Interviewer: The target is the DUF4911 domain-containing protein from Halanaerobium.

Target sequence: MENTLKLRYKVDPKQINYIDMIIKAYEGIGIVNVDHDKKGEIWIDVTRGTKKEVKAVMEDLGKQFTVELISEP

Starting antibody Fv, numbered sequentially along each chain: VH: QVELVQSGAEVKKPGESLKISCKGSGYTDRITFIGWVRQAPGKGLEWMGIIFLVFSRSRYSPSFQGQVTISADKSISTAYLQWSSLKASDTAMYYCATFVSGPELFDYWGQGTLVTVSS VL: DIALTQPASVSGSPGQSITISCTGTSSDVGGYNLVSWYQQHPGKAPKLMIYDVSNRPSGVSNRFSGSKSGNTASLTISGLQAEDEADYYCSSTEDYLTNVVFGGGTKLTVL

In silico complex, binder last:
Amino acid sequence: MENTLKLRYKVDPKQINYIDMIIKAYEGIGIVNVDHDKKGEIWIDVTRGTKKEVKAVMEDLGKQFTVELISEP
Amino acid sequence: QVELVQSGAEVKKPGESLKISCKGSGYTDRITFIGWVRQAPGKGLEWMGIIFLVFSRSRYSPSFQGQVTISADKSISTAYLQWSSLKASDTAMYYCATFVSGPELFDYWGQGTLVTVSS
Amino acid sequence: DIALTQPASVSGSPGQSITISCTGTSSDVGGYNLVSWYQQHPGKAPKLMIYDVSNRPSGVSNRFSGSKSGNTASLTISGLQAEDEADYYCSSTEDYLTNVVFGGGTKLTVL
Repeated sequence: MENTLKLRYKVDPKQINYIDMIIKAYEGIGIVNVDHDKKGEIWIDVTRGTKKEVKAVMEDLGKQFTVELISEP
Repeated sequence: QVELVQSGAEVKKPGESLKISCKGSGYTDRITFIGWVRQAPGKGLEWMGIIFLVFSRSRYSPSFQGQVTISADKSISTAYLQWSSLKASDTAMYYCATFVSGPELFDYWGQGTLVTVSS
Repeated sequence: DIALTQPASVSGSPGQSITISCTGTSSDVGGYNLVSWYQQHPGKAPKLMIYDVSNRPSGVSNRFSGSKSGNTASLTISGLQAEDEADYYCSSTEDYLTNVVFGGGTKLTVL
């Protein structure tokens, strides 16, 4: 099975539902997870094959609201 | 600060093709997707599908998969809705819309394009 | 097929409060907080009034409020005014932006 990689972002918590809908609509590129211990922190489970695509989607969303990449593998 | 302007009303016959447009202006960098909504005369709203501008990737609601083509030309911030062969049941008002997320969610809608398909 | 059920019509007098219901299954309404409400005046495009169940855009009067209980979302309009006379649609998206579902719409008449 393919291993997942984690892209961690900090966003306004109010944007999380919007981000989730966008990522899901691309179908199969990633899975959004909320860090319940750190307000506004999420990670997106990606593969080596989808990492670049998800980063591009998140950069595009950054034109609408603040999206801070915290870490990537 | 985003504006969506749609192409004008169309009167067509069954079997004819048609391509209508939705052009964005203003802060078009903030447009992530453009969606299409159908409203038959006297009826409710129906979501048809979307196009994401980053990769020009179209996604369709199940009811409209294979029935229409959604495309875009991102160099002019324009989305298109097109039929290869119109049916009388395609008679409806067609809206384009986008939702921009900032300090809150902002909705932007085109003015609508009335498509009339009559024998 | 996903369906959201709204009453066909509601009516009220100026100054009263009215509530429009939107009922679906747990997968349609009871899942994520993705329920939205739209107002549509005749001949005009819809306008977003409420998103994510209860969030009101700043350009929308505080007379409009949204809530959810179980599988039913509600739009409440207090202090009813003549300009509120319109069609109202709820919507939900439980999967992807590709599968947005609207309710059948409710015609609000202000008497």

All structures and outcomes here are computed predictions, not measurements.

The first design combines VH Phe33→Tyr with VL Tyr96→Val. What happens?

Designer: Predicted binding is about the same, so the start remains the parent. Either ring at VH 33 rests against target Ile22, while the valine keeps the contact with target Lys24 and adds Ala25.

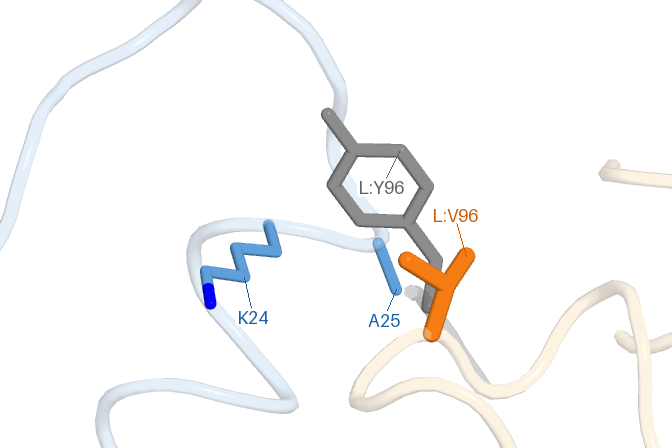
VL Tyr96→Val beside target Lys24 and Ala25, with the old side chain gray, the new one orange and target residues blue. These views use one predicted model apiece and draw its polar contacts as dashes; the description keeps to bonds found in a majority of the models.

Interviewer: What about VH Arg57→Tyr?

Designer: It is expected to make little difference, and arginine stays. Tyrosine still lies against target Tyr26 but loses the hydrogen bond to its backbone and the salt bridge to target Glu53, suggesting neither is essential.

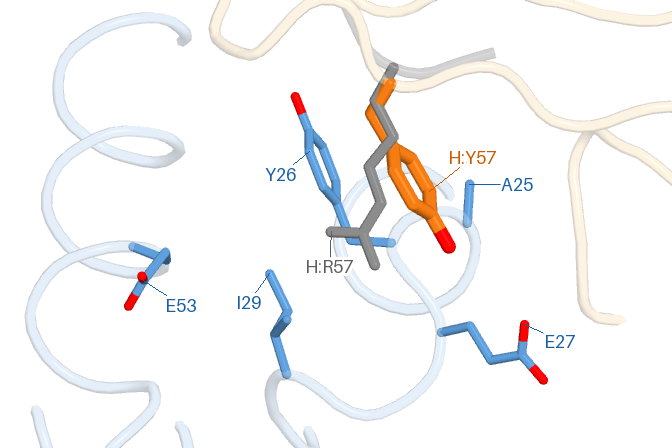
VH Arg57→Tyr near target Tyr26 and Glu53.

Interviewer: And VH Phe55→Leu?

Designer: This design is predicted to bind more tightly and becomes the parent. In CDR-H2, phenylalanine touched target Glu53 and Ala56; leucine meets Tyr26 and Glu53. Neighbouring VH Val54 gains target Ala56 and Val57, although VH Arg57 loses its hydrogen bond. The smaller side chain may let the loop settle against the target's helices.

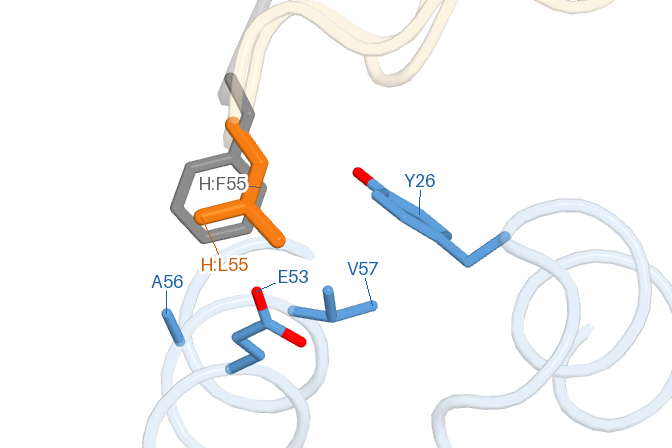
VH Phe55→Leu among target Tyr26, Glu53, Ala56 and Val57.

Interviewer: How does VH Leu105→Val fare?

Designer: Predicted binding hardly changes, so leucine remains. The shorter valine loses touch with target Tyr18, while VH Phe99 trades its backbone hydrogen bond to that residue for packing, which may compensate.

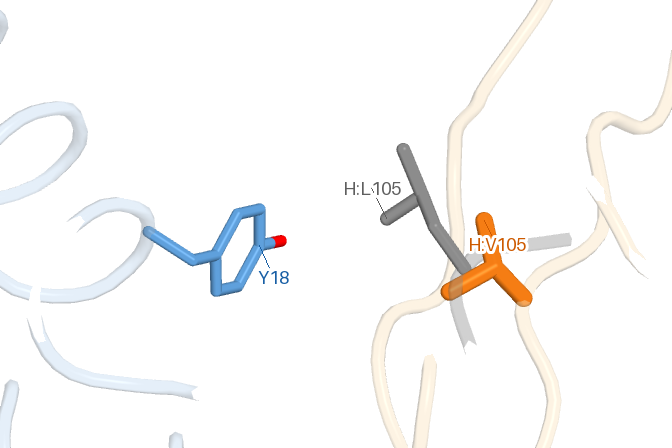
VH Leu105→Val beside target Tyr18.

Interviewer: What does VL Tyr96→His do?

Designer: It gives a comparable predicted binder and is not kept. Histidine retains target Lys24 but lets go of Ala25, apparently at little cost.

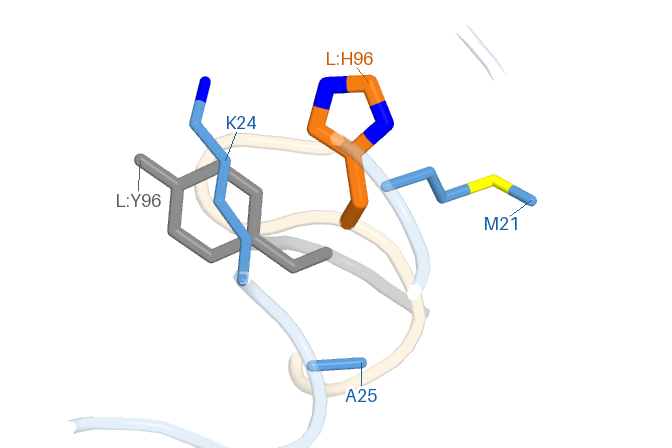
VL Tyr96→His near target Met21, Lys24 and Ala25.

Interviewer: And VH Arg30→Gly, in CDR-H1?

Designer: That is expected to help, and it is carried forward. Arginine lay against target Gln64 and made a backbone hydrogen bond to it; glycine only grazes it. Now the VH Asp29 backbone bonds to Gln64, and VH Lys74 forms a salt bridge with target Asp60. VH Arg59 shifts its hydrogen bond from target Ala25 to Tyr26, while VH Phe99 and Ser101 lose backbone bonds. Removing a positive charge near target Lys63 may contribute.

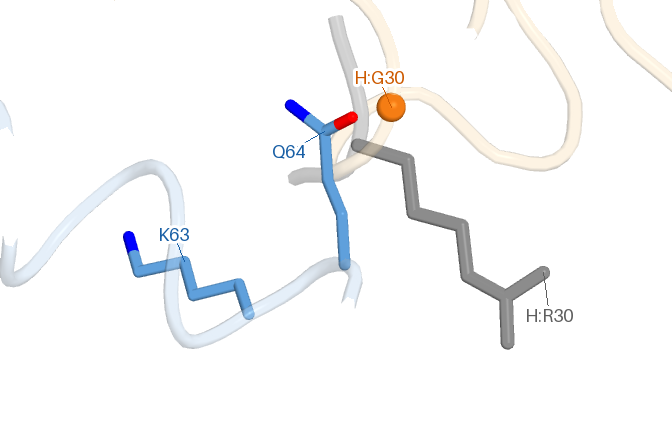
VH Arg30→Gly beside target Lys63 and Gln64.

Interviewer: What comes of VL Tyr96→Asn?

Designer: It is a poorer predicted binder, so tyrosine stays. The small, polar asparagine keeps target Lys24 and Ala25 but loses Met21. The VH Lys74 salt bridge also goes, and hydrogen bonds around target Gln64 rearrange, so the cause may not be local.

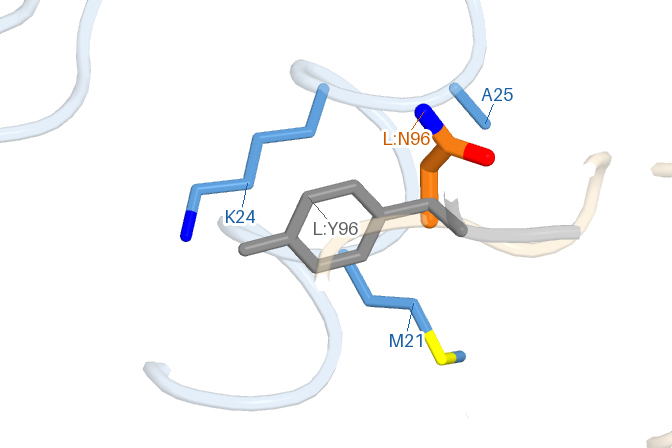
VL Tyr96→Asn with target Met21, Lys24 and Ala25.

Interviewer: What about VH Leu55→Ile?

Designer: The design is predicted to bind far more weakly and is dropped. Isoleucine keeps target Tyr26 and Glu53 and even adds Val57, but VH Asp29 and Lys74 lose their bonds to target Gln64 and Asp60. Branching next to the backbone may shift the loop, though the contacts don't readily explain so large a loss.

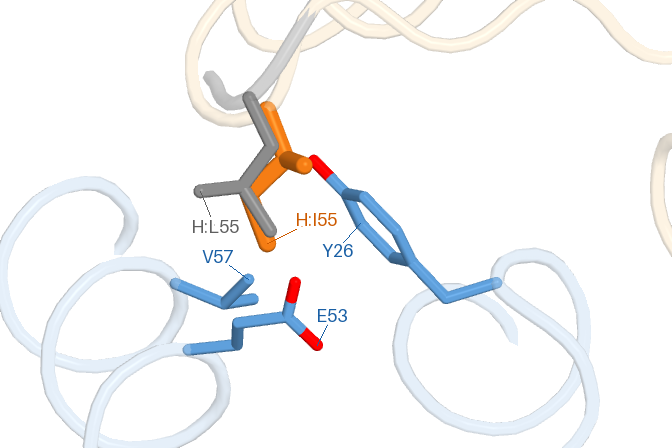
VH Leu55→Ile among target Tyr26, Glu53 and Val57.

Interviewer: And VH Arg57→Glu?

Designer: This edit is expected to hurt, and the parent stands. Contact with target Tyr26 survives, but the salt bridge to target Glu53 gives way to neighbouring negative charges. VH Asp29 and Lys74 again lose their bonds. Since uncharged tyrosine was tolerated, repulsion is a likelier cause than the missing bridge to Glu53.

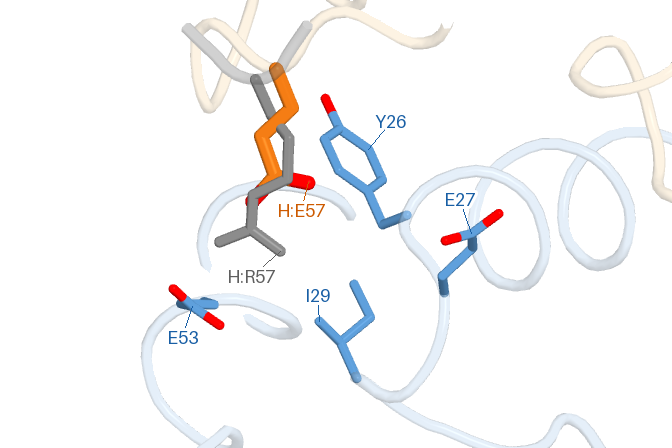
VH Arg57→Glu near target Tyr26, Glu27 and Glu53.

Interviewer: How does VH Phe52→Leu turn out?

Designer: It is expected to be a stronger binder and becomes the parent. Both side chains sit against target Ala25 and Tyr26. With leucine, the backbones of VH Leu55 and Phe99 gain hydrogen bonds to target Tyr26 and Tyr18 respectively, while VH Lys74 leaves both target Asp60 and the like-charged Lys63. Less bulk probably allows a closer fit around Tyr26.

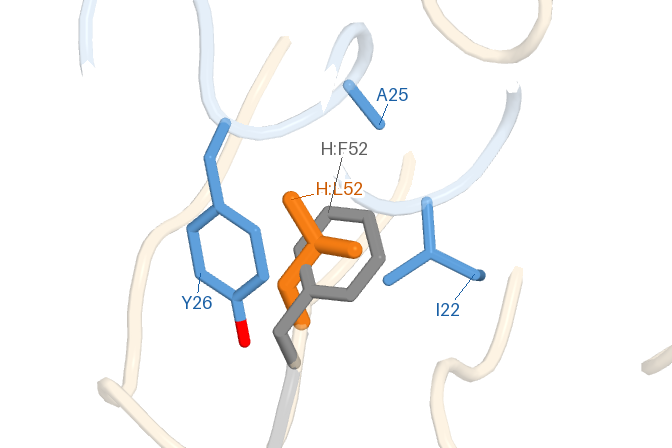
VH Phe52→Leu beside target Ile22, Ala25 and Tyr26.

Interviewer: What happens with VL Tyr96→Gln?

Designer: Predicted binding holds level, and the parent is unchanged. Tyrosine touched target Met21 and Lys24, whereas glutamine makes no lasting contact. Losing Met21 therefore seems insufficient to explain the asparagine result.

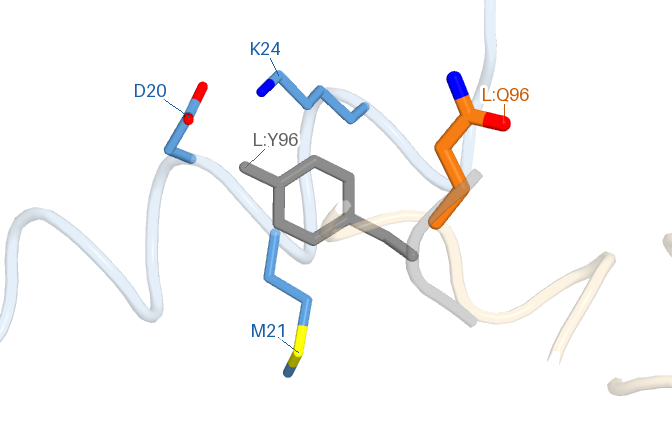
VL Tyr96→Gln near target Asp20, Met21 and Lys24.

Interviewer: And VH Tyr27→Arg together with VH Leu55→Lys?

Designer: That is a far poorer predicted binder, and neither edit is kept. VH 27 only brushes the target either way. Lysine retains target Glu53 but loses leucine's packing with Tyr26 and Val57 and the backbone bond to Tyr26. Placing a charge against that hydrophobic patch is a plausible cause, but the two edits cannot be separated.

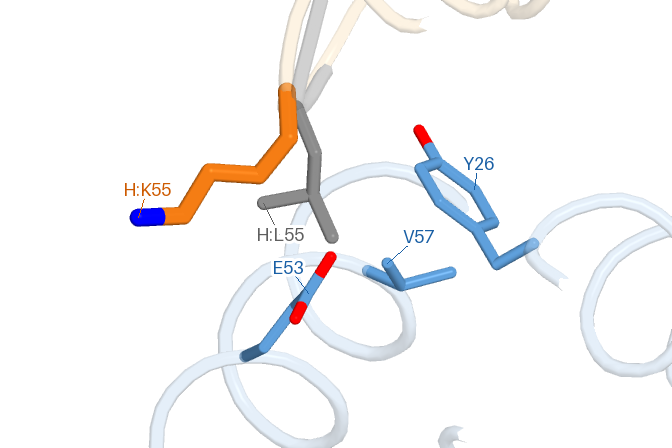
VH Leu55→Lys among target Tyr26, Glu53 and Val57.

Interviewer: What about VH Leu52→Ile?

Designer: It is expected to be a weaker binder, so leucine stays. Isoleucine still meets target Ala25 and Tyr26, but VH Leu55 loses its backbone bond to Tyr26, and VH Lys74 returns to target Asp60 and Lys63. As these side chains are isomers, shape appears to matter as well as size.

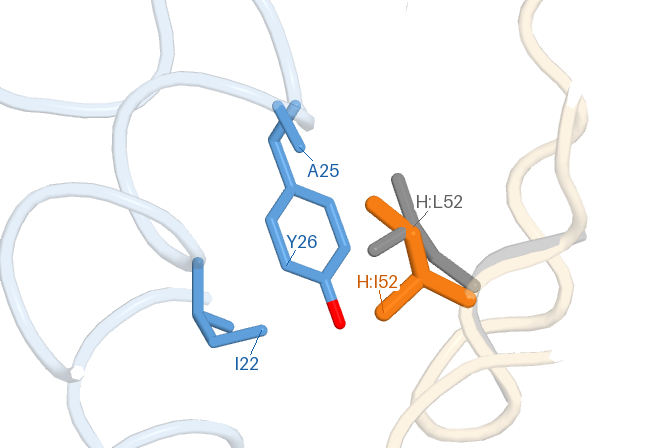
VH Leu52→Ile beside target Ile22, Ala25 and Tyr26.

Interviewer: How do VH Ile50→Met and VH Gly102→Ser do together?

Designer: They leave predicted binding much as it was and are not adopted. Either residue at VH 50 scarcely reaches target Ala25. Serine bonds to the backbone of target Gln64, and glycine's backbone bond to target Gln15 passes to VH Ser101, perhaps an even exchange.

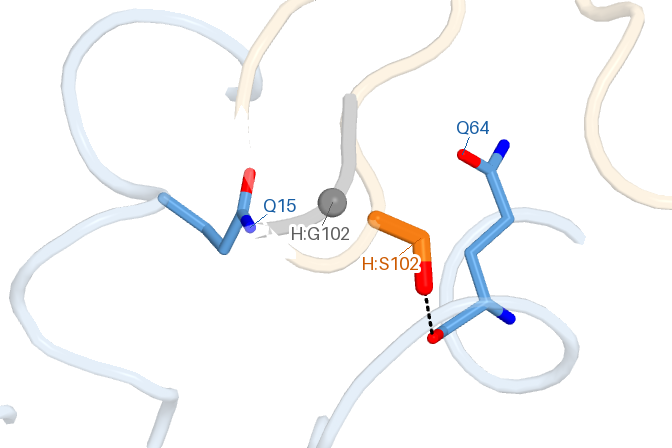
VH Gly102→Ser with target Gln15 and Gln64.

Interviewer: And VH Gly30→Leu with VL Tyr96→Leu?

Designer: The design is predicted to bind about as tightly, so the parent stays. VH Leu30 regains the packing and backbone bond that arginine had with target Gln64, while VL Leu96 keeps target Lys24 and loses Met21. Unless the effects cancel, VH 30 does not strictly need glycine.

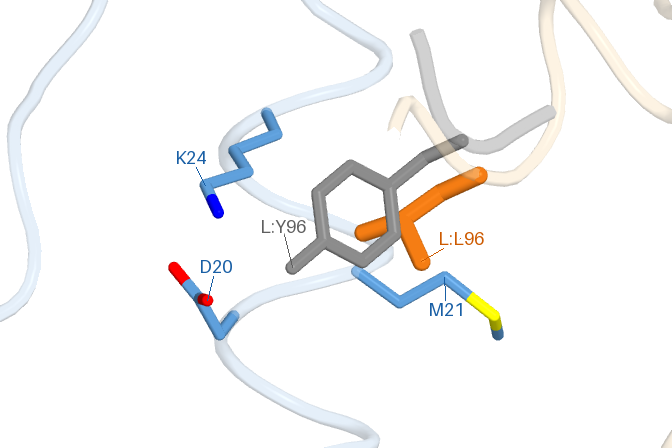
VL Tyr96→Leu near target Asp20, Met21 and Lys24.

Interviewer: What about VH Gly102→Tyr with VH Phe106→Lys, in CDR-H3?

Designer: This is a better predicted binder, and both edits join the parent. Tyrosine exchanges glycine's backbone bond to target Gln15 for packing against Gln64 and Phe65, and VH Phe99 loses its bond to target Tyr18. VH 106 has no persistent target contact before or after. The new aromatic surface may explain the gain, but an indirect effect of lysine is also possible.

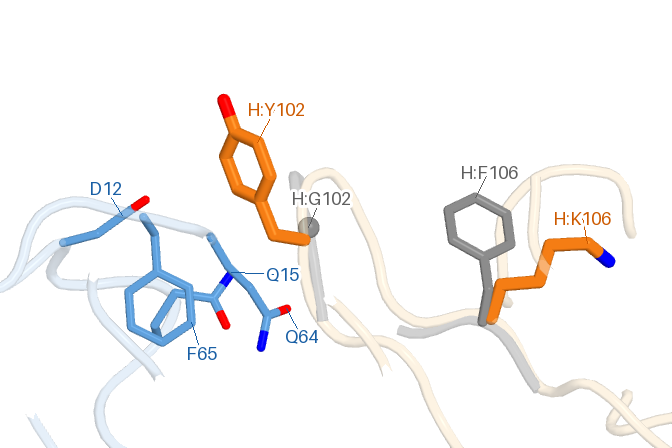
VH Gly102→Tyr and VH Phe106→Lys with target Asp12, Gln15, Gln64 and Phe65.

Interviewer: And VH Ser101→Tyr?

Designer: It is expected neither to help nor to hurt, and serine remains. Tyrosine keeps target Tyr18 and reaches Met21 but gives up hydrogen bonding to Gln15, which VH Tyr102 now touches. Added packing may offset the lost bonds.

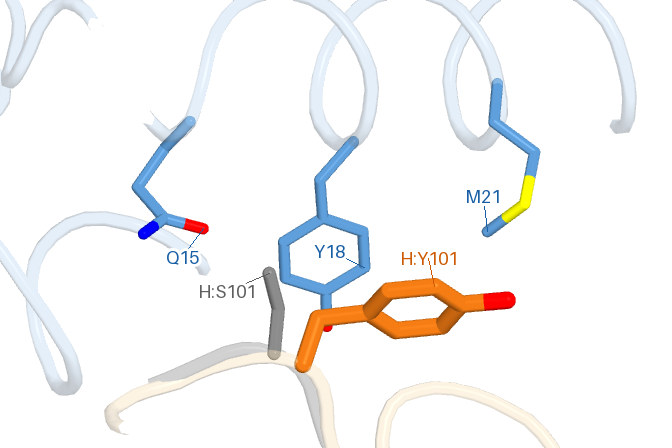
VH Ser101→Tyr beside target Gln15, Tyr18 and Met21.

Interviewer: Which design is best overall?

Designer: The one carrying VH Arg30→Gly, Phe52→Leu, Phe55→Leu, Gly102→Tyr and Phe106→Lys, with VL unchanged. It is predicted to bind far more tightly than the start, and its interface is modelled with confidence.

Its sequence: VH: QVELVQSGAEVKKPGESLKISCKGSGYTDGITFIGWVRQAPGKGLEWMGIILLVLSRSRYSPSFQGQVTISADKSISTAYLQWSSLKASDTAMYYCATFVSYPELKDYWGQGTLVTVSS VL: DIALTQPASVSGSPGQSITISCTGTSSDVGGYNLVSWYQQHPGKAPKLMIYDVSNRPSGVSNRFSGSKSGNTASLTISGLQAEDEADYYCSSTEDYLTNVVFGGGTKLTVL

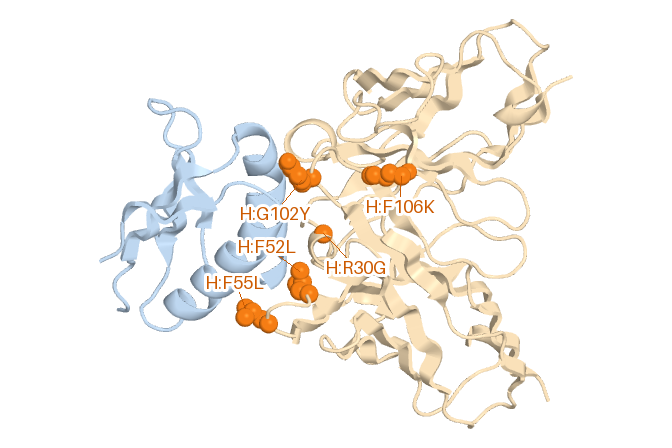
The whole final complex, with the target pale blue, the binder pale orange and side chains that differ from the start as orange spheres.

Interviewer: So what does this target want from a binder?

Designer: The predictions favor a closely fitted hydrophobic CDR-H2 against target Ala25, Tyr26 and Val57. Leucine is preferred at VH 52 and 55 over both phenylalanine and isoleucine, with the backbones of VH Val54 and Leu55 bonding to target Tyr26. Alongside, VH Arg57 and Arg59 pair with target Glu53 and Glu27, although tyrosine also serves at VH 57.

Around target Lys63, Gln64 and Phe65, they favor glycine over arginine at VH 30, with VH Asp29 making the contact, and VH Tyr102 accompanied by Lys106. VH 101, against target Tyr18, accepts serine or tyrosine. VL Leu97 covers target Met21 and Ala25, while VL 96 tolerates varied side chains.

They argue against isoleucine at VH 52 and especially VH 55, a negative charge at VH 57, asparagine at VL 96, and the pairing of VH Arg27 with Lys55.